The target is a Dabb family protein from an unclassified Oceanispirochaeta, possibly a single domain of it.

Target sequence: MVRHIVLFSFNYPLDSNEVQELNSNFDKLPSLIPEVVKYAAGSNMSPENLEKGYQMCYVLDFKDAKDRDTYLVHPHHKAFVESAKPVLKDVLVFDFVPGEV

Starting nanobody, numbered sequentially along the chain: DVQLVESGGGVVQPGGSLRLSCVASGYTLSDLAIGWYRQAPGKEREKVAHINIEGKITYADSAKGRFTISRDESKNTVYLQMNSLRPEDTAAYYCRAVRAEGGRIYWGQGTLVTVSS

This is the structural model for those sequences.
């Protein structure tokens, strides 16, 4: 299993129409791309002030790296990326296999 | 929310056929991406056949030419017709649905398919 973690920092407030639309579009990807086995998203609620400006987290699980790669090049993912670019200030991506160090 | 109930599993000989059914409730099929996944003992759950929210059908390579996914919106039901079954098709078969909004993924409890002589 491959876990794909995405953190976003935005050019707009979290409650803006721009961010709400971006989040809505991200939430549609599991219904468009069947390789997404698990999906969770949420805004930061940590009290430690260590988020470094990142405001939203998305966690996606894939069967393997091949399915993760299929997702990354999928036309719907590419369309999402293009629509997200003007809204995004910064992106952090971290992929790992749970239980492997 | 969405509830999914699978049926139609059983024991068949190699070369046999089975038809699986998944009845959805709580949501109309036209508002769901829905499909079939399977899990053999000691393996990860994998896609078998899927209809995405745009109506695009995809199959795993192992299923192409042998399995057919279809749906009947009047019964809120998705089917998997499985032909030319092989011992390696032995698995628990799960119905999976995803709403267009919210990204939430729903699973049924599964139906067991055993292919053995």
């Amino acid at each position: 299993m491959v876990r794909h973690i995405v953190l976003f920092s935005f050019n707009y407030p979290l409650d803006s129409n721009e961010v709400q639309e971006l989040n809505s579009n991200f939430d549609k990807l599991p219904s468009l791309i069947p390789e997404v086995v698990k999906y969770a998203a949420g805004s930061n609620m940590s009290p430690e002030n260590l988020e470094k400006g990142y405001q939203m987290c998305y966690v996606l699980d894939f069967k393997d790296a091949k399915d993760r790669d299929t997702y990354l090049v999928h036309p719907h993912h590419k369309a999402f990326v293009e629509s997200a670019k003007p809204v995004l200030k910064d992106v952090l991506v971290f992929d790992f296999v749970p239980g492997e160090v | 929310d969405v509830q999914l109930v699978e049926s139609g599993g059983g024991v068949v000989q190699p070369g046999g056929s089975l038809r699986l059914s998944c009845v959805a409730s709580g949501y109309t099929l036209s508002d769901l991406a829905i499909g079939w996944y399977r899990q053999a003992p000691g393996k990860e759950r994998e896609k078998v056949a899927h209809i995405n929210i745009e109506g695009k059908i995809t199959y795993a390579d192992s299923a192409k030419g042998r399995f057919t996914i279809s749906r009947d919106e009047s019964k809120n039901t998705v089917y998997l017709q499985m032909n030319s079954l092989r011992p390696e098709d032995t698995a628990a078969y799960y119905c999976r649905a995803v709403r267009a909004e919210g990204g939430r993924i729903y699973w049924g409890q599964g139906t067991l398919v055993t292919v053995s002589s």

All structures and effects on binding here are computed predictions, not measurements.

Problem: Gly103, in the binder's CDR3, makes a backbone-to-backbone hydrogen bond with target Asp27. What does p.Gly103Phe do to the starting design?

Solution: The modelled interface deteriorates, and the starting design remains the baseline. The variant cannot be placed reliably on the target. This close backbone approach may depend on glycine's flexibility or its lack of a side chain.

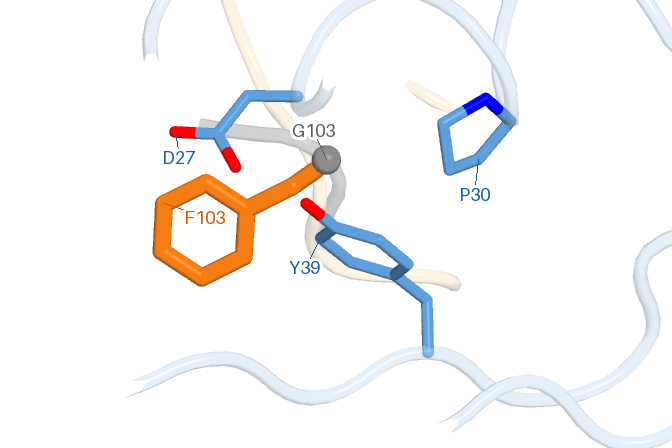
The p.Gly103Phe site with target Asp27, Pro30 and Tyr39, showing the old side chain in gray, the new one in orange and target residues in blue. These views use one predicted model apiece and draw its polar contacts as dashes; a bond that most other predictions lack is treated as absent in the text.

Problem: Binder Arg96, in CDR3, hydrogen-bonds to the backbone of Val36 in a target loop. How does p.Arg96Lys fare?

Solution: The modelled interface improves, and this variant becomes the baseline. Lys96 bonds to the backbones of both Pro34 and Val36, while binder Ile105 gains contact with target Val36 and Val37. Lysine's compact charged tip probably fits among the loop's carbonyl oxygens better than arginine's broad one, letting neighbors settle closer.

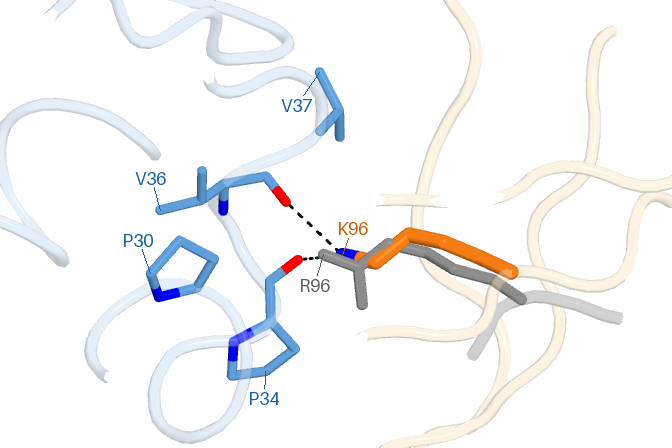
The p.Arg96Lys site with target Pro30, Pro34, Val36 and Val37.

Problem: In CDR2, binder Glu54 rests against target Leu32 and hydrogen-bonds to His76. What follows from p.Glu54Pro?

Solution: The modelled interface deteriorates sharply, with no dependable binding arrangement. Proline cannot supply the side-chain bond to His76, and its ring may also distort CDR2.

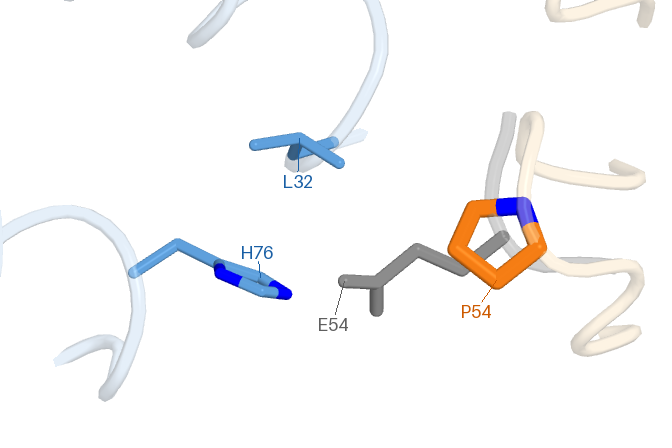
The p.Glu54Pro site with target Leu32 and His76.

Problem: Binder Ser30, in CDR1, has no consistent contact with the target. What is the effect of p.Ser30Arg?

Solution: The modelled interface is essentially unchanged, so the baseline keeps serine. Arginine finds no lasting partner either, which suggests that this position lies outside the contact surface.

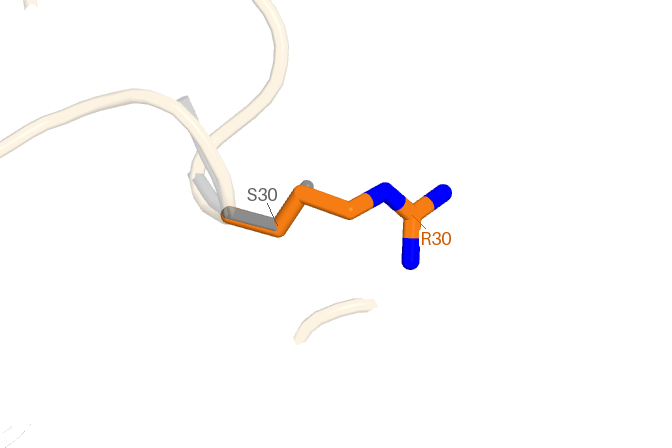
The p.Ser30Arg site, with no target residue near enough to draw.

Problem: Binder Asn52, in CDR2, lies against target Leu32 and hydrogen-bonds to its backbone. How does p.Asn52Asp compare with the baseline?

Solution: There is a large deterioration in the modelled interface. Asp52 only grazes Ser31 and Leu32. Binder Glu54 loses its bond to target His76, and binder Ile105 its contacts with Val36 and Val37. Asparagine's amide probably donates a hydrogen bond to a backbone carbonyl, which a charged aspartate cannot do despite its similar shape.

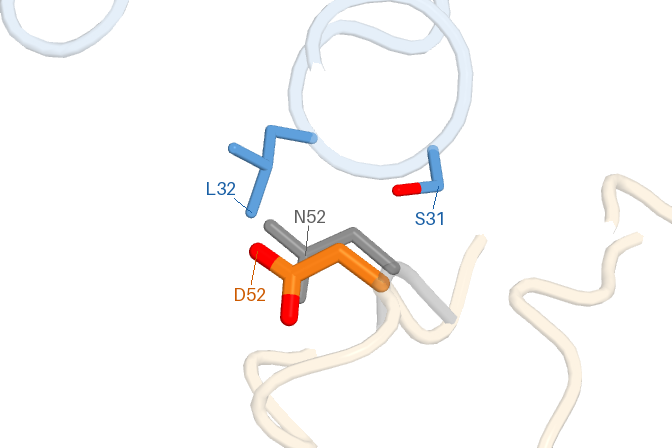
The p.Asn52Asp site with target Ser31 and Leu32.

Problem: With the baseline's Asn52 bonded to the target's Leu32 backbone, what does p.Asn52Thr do?

Solution: The modelled interface deteriorates. The binder takes up a different position, with Thr52 against target Pro34. Threonine can donate a hydrogen bond, but its hydroxyl likely falls short of where the amide reached.

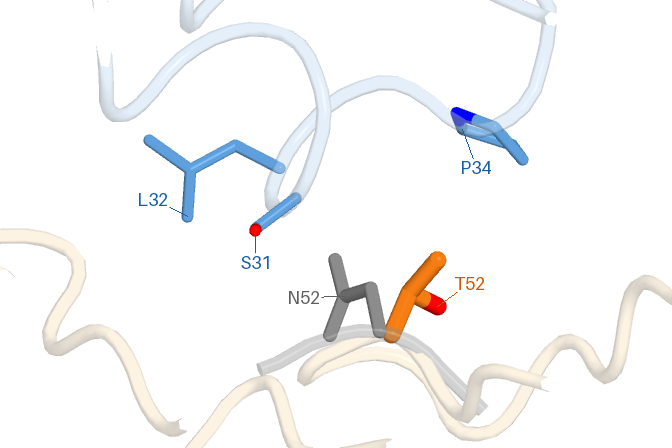
The p.Asn52Thr site with target Ser31, Leu32 and Pro34.

Problem: The mutation p.Asn52Gln keeps the binder's amide beside target Leu32 and lengthens the side chain by one carbon. What happens?

Solution: The modelled interface deteriorates greatly, and the prediction settles on no convincing placement. Taken together, the substitutions suggest that position 52 needs a donor at just asparagine's reach. Asn52 stays.

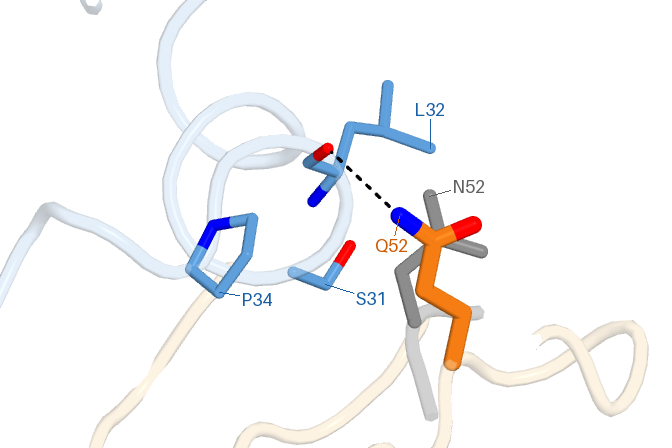
The p.Asn52Gln site with target Ser31, Leu32 and Pro34.

Problem: Binder Val98, in CDR3, sits against Pro30 and Ser31 of a target helix. What comes of p.Val98Ile?

Solution: This mutation makes the modelled interface deteriorate severely. The binder's position becomes uncertain. Both residues are branched and hydrophobic, so the likely cause is a snug fit with no room for an extra carbon.

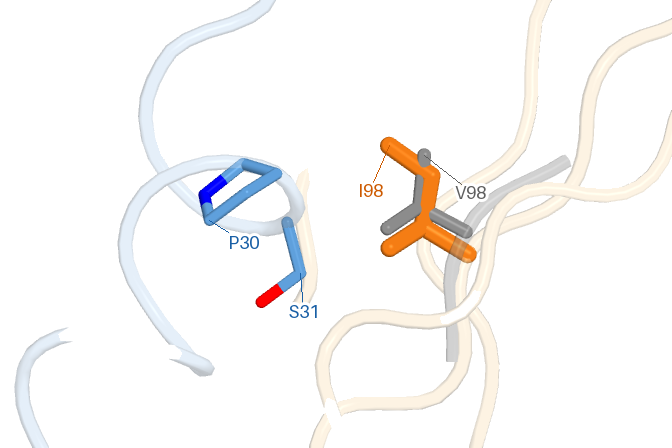
The p.Val98Ile site with target Pro30 and Ser31.

Problem: Binder Glu54 spans target Leu32 and His76. How does the design respond to p.Glu54Asp, which retains the charge?

Solution: The modelled interface deteriorates markedly, leaving no trustworthy docking. Charge alone appears insufficient: glutamate's length is probably needed to lie along Leu32 and still reach His76, something proline could not offer either.

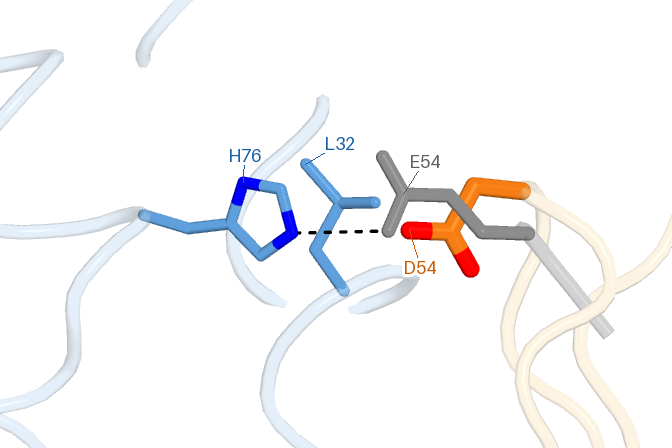
The p.Glu54Asp site with target Leu32 and His76.

Problem: Binder Ile53, in CDR2, contacts target Ser31 and Leu32, and its backbone hydrogen-bonds to that of Ser31. What does p.Ile53Gln change?

Solution: A steep deterioration of the modelled interface follows, and no clear arrangement emerges. Glutamine could in principle keep the backbone bond, so the loss probably reflects replacing a branched, nonpolar surface with a flexible, polar one beside Leu32.

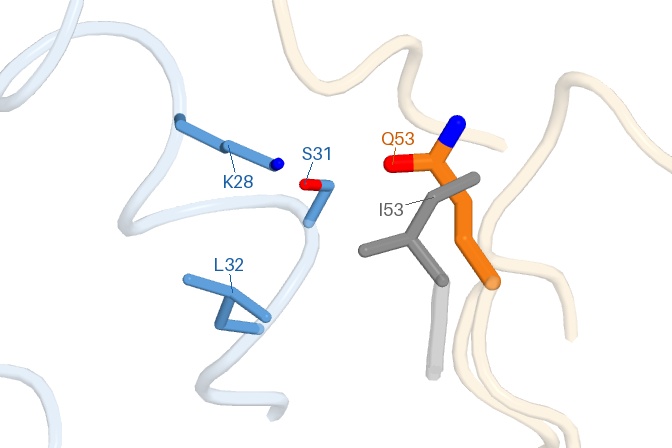
The p.Ile53Gln variant laid onto the baseline's pose, with target Lys28, Ser31 and Leu32.

Problem: Binder Ala33, in CDR1, touches target Ser31. What is predicted for p.Ala33Trp?

Solution: The modelled interface deteriorates heavily. The variant has no well-defined place on the target. Where a methyl group already meets the helix, tryptophan's large ring likely holds the surfaces apart.

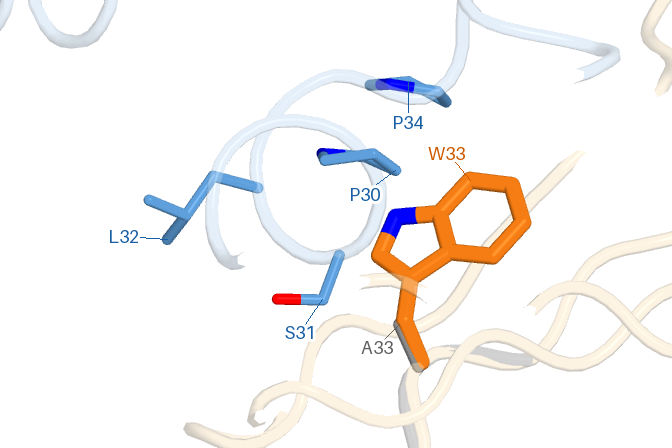
The p.Ala33Trp variant laid onto the baseline's pose, with target Pro30, Ser31, Leu32 and Pro34.

Problem: Binder Gly103 bonds through its backbone to target Asp27. What does adding a methyl group, through p.Gly103Ala, do?

Solution: The modelled interface deteriorates drastically, again without a reliable placement. Since both alanine and phenylalanine do poorly, any side chain may crowd the helix or disfavor the backbone shape this contact needs.

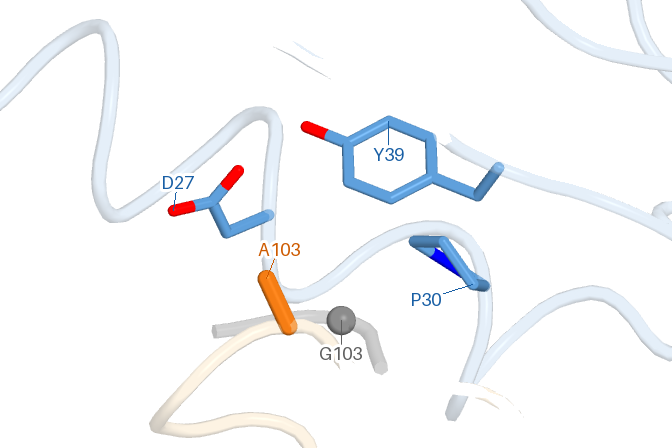
The p.Gly103Ala variant laid onto the baseline's pose, with target Asp27, Pro30 and Tyr39.

Problem: Binder Thr58, in CDR2, lightly brushes target Pro34. How does p.Thr58Asp fare?

Solution: The modelled interface improves, and Asp58 joins Lys96 in the baseline. The new side chain lies near target Glu35, where like charges would ordinarily repel. The contacts do not explain the gain.

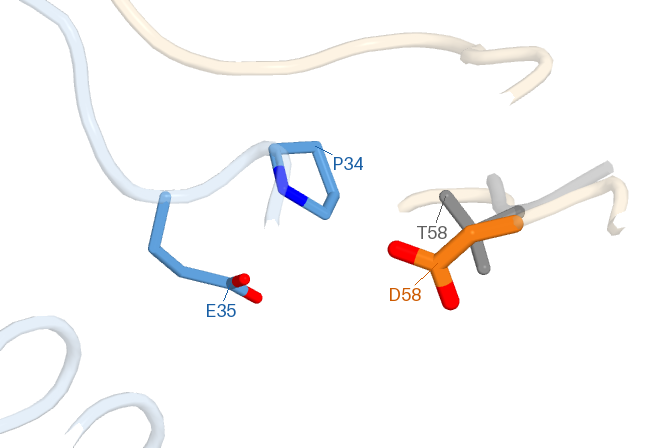
The p.Thr58Asp site with target Pro34 and Glu35.

Problem: Binder Gly102, in CDR3, makes only glancing contact with target Asp27 and Tyr39. What results from p.Gly102His?

Solution: An improvement in the modelled interface carries His102 into the baseline. Histidine also just skims Asp27 and Tyr39, so no new contact accounts for the result. An influence on the shape of CDR3 is one possibility.

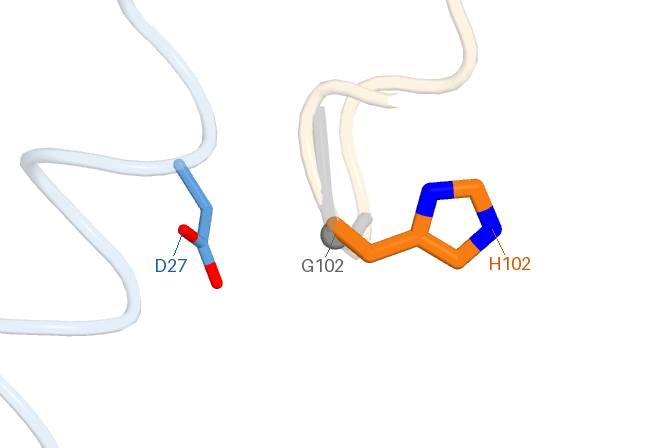
The p.Gly102His site with target Asp27.

Problem: Binder Glu101, in CDR3, is marginally in touch with target Asp27. What happens when p.Glu101Gln removes its charge?

Solution: The modelled interface deteriorates, and glutamate is retained. Gln101 has the same faint contact. Removing a negative charge near Asp27 might have been expected to help, and the contacts leave the loss unexplained.

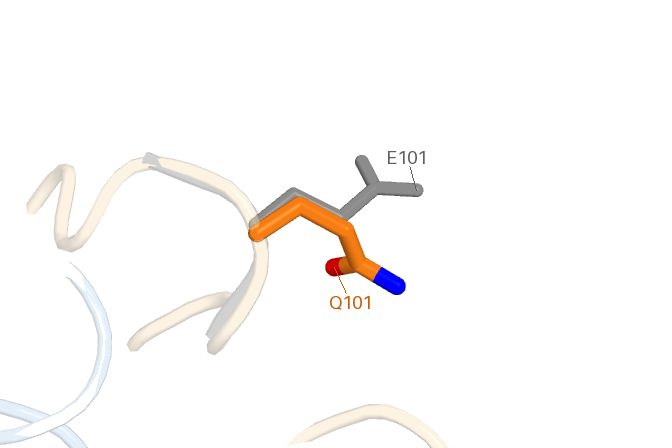
The p.Glu101Gln site, with no target residue near enough to draw.

Problem: Binder Lys96 hydrogen-bonds to the backbones of target Pro34 and Val36. What is the effect of p.Lys96Ile?

Solution: The modelled interface deteriorates by a wide margin. Ile96 keeps no regular contact with the target. In the binder's framework, Tyr37 gains contact with target Val37, while Glu44 loses a contact it had with target Met1. The loop's carbonyls apparently call for a long hydrogen-bond donor, which lysine and arginine provide and isoleucine does not.

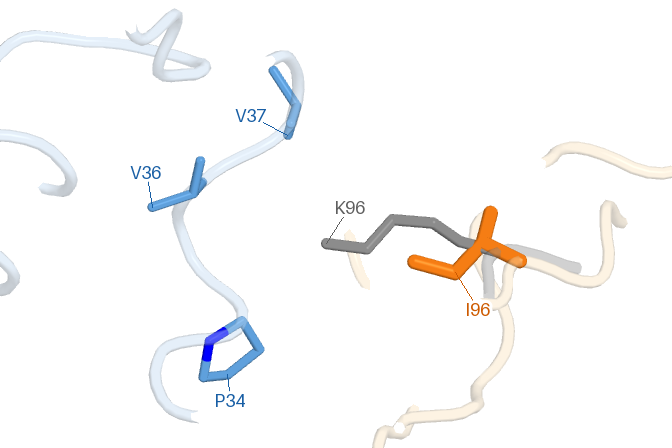
The p.Lys96Ile site with target Pro34, Val36 and Val37.

Problem: Binder Asp58 sits near the similarly charged target Glu35. How does p.Asp58Gly compare?

Solution: The modelled interface deteriorates substantially. Gly58 makes no persistent contact, and binder Glu44 parts from target Met1. Relieving the apparent repulsion brings no net benefit. Glycine may loosen this part of the binder, though that would not explain aspartate's advantage over threonine.

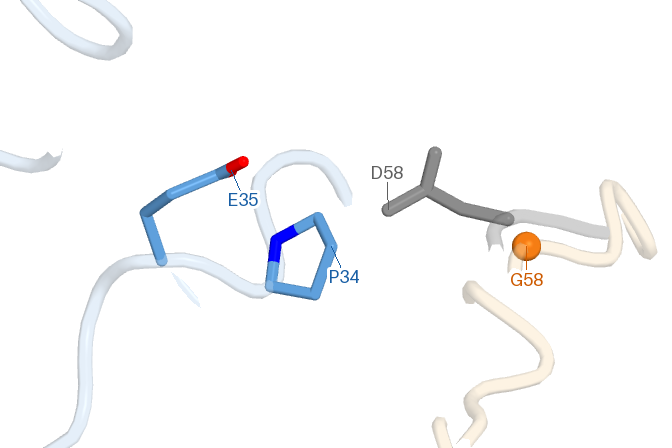
The p.Asp58Gly site with target Pro34 and Glu35.

Problem: Binder His102 lies at the fringe of target Asp27 and Tyr39. What does p.His102Ala do?

Solution: The modelled interface deteriorates strongly, so histidine stays. Ala102 shows the same slight contacts, which therefore do not explain the difference. Histidine outperforms both glycine and alanine, suggesting that its size or polarity matters more than simply having a side chain.

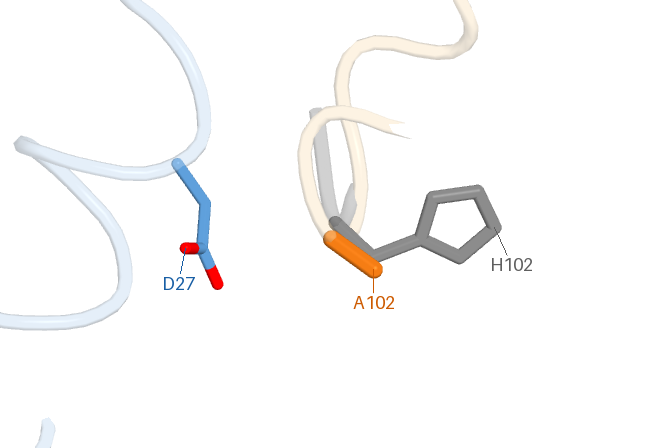
The p.His102Ala site with target Asp27.

The best design overall is p.Thr58Asp/p.Arg96Lys/p.Gly102His, whose modelled interface is confidently predicted and greatly improved over the start.

Final sequence: DVQLVESGGGVVQPGGSLRLSCVASGYTLSDLAIGWYRQAPGKEREKVAHINIEGKIDYADSAKGRFTISRDESKNTVYLQMNSLRPEDTAAYYCKAVRAEHGRIYWGQGTLVTVSS

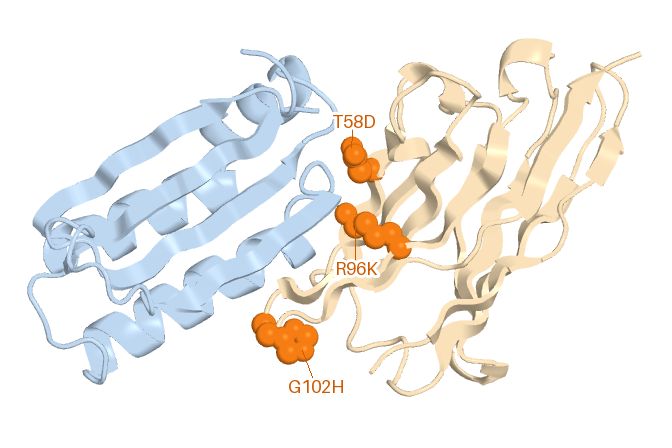
The whole final complex, with the target in pale blue, the binder in pale orange and the side chains that differ from the start as orange spheres.

The predictions favor a binder that closely follows the target's helix from Asp27 to Leu32 and the loop from Pro34 to Val36, with several hydrogen bonds to the target's backbone. Along the helix, they favor binder Gly103 at Asp27, small nonpolar Ala33 and Val98 at Ser31, and hydrophobic Ile53 beside Leu32. Binder Asn52 supplies an amide of the right length for the Leu32 backbone, and Glu54 an acid long enough to reach target His76.

At the loop, the preferred donor is binder Lys96. In the model, binder Tyr37, Lys47 and His50 also surround target Pro34, with Lys47 forming a salt bridge to Glu35. Binder Ile105 and Trp107 cover the adjoining strand around Val37, while Glu44 and Glu46 meet target Lys63. None of these supporting residues was mutated, so their individual importance is untested. Binder Asp58, Glu101 and His102 are favored for reasons the contacts do not reveal.

The predictions argue against extra bulk at binder positions 33, 98 and 103, changes of length or chemistry at 52 and 54, a polar replacement at 53, a nonpolar one at 96, and trimming 58 or 102. Even conservative mutations can be costly where the modelled fit is this close.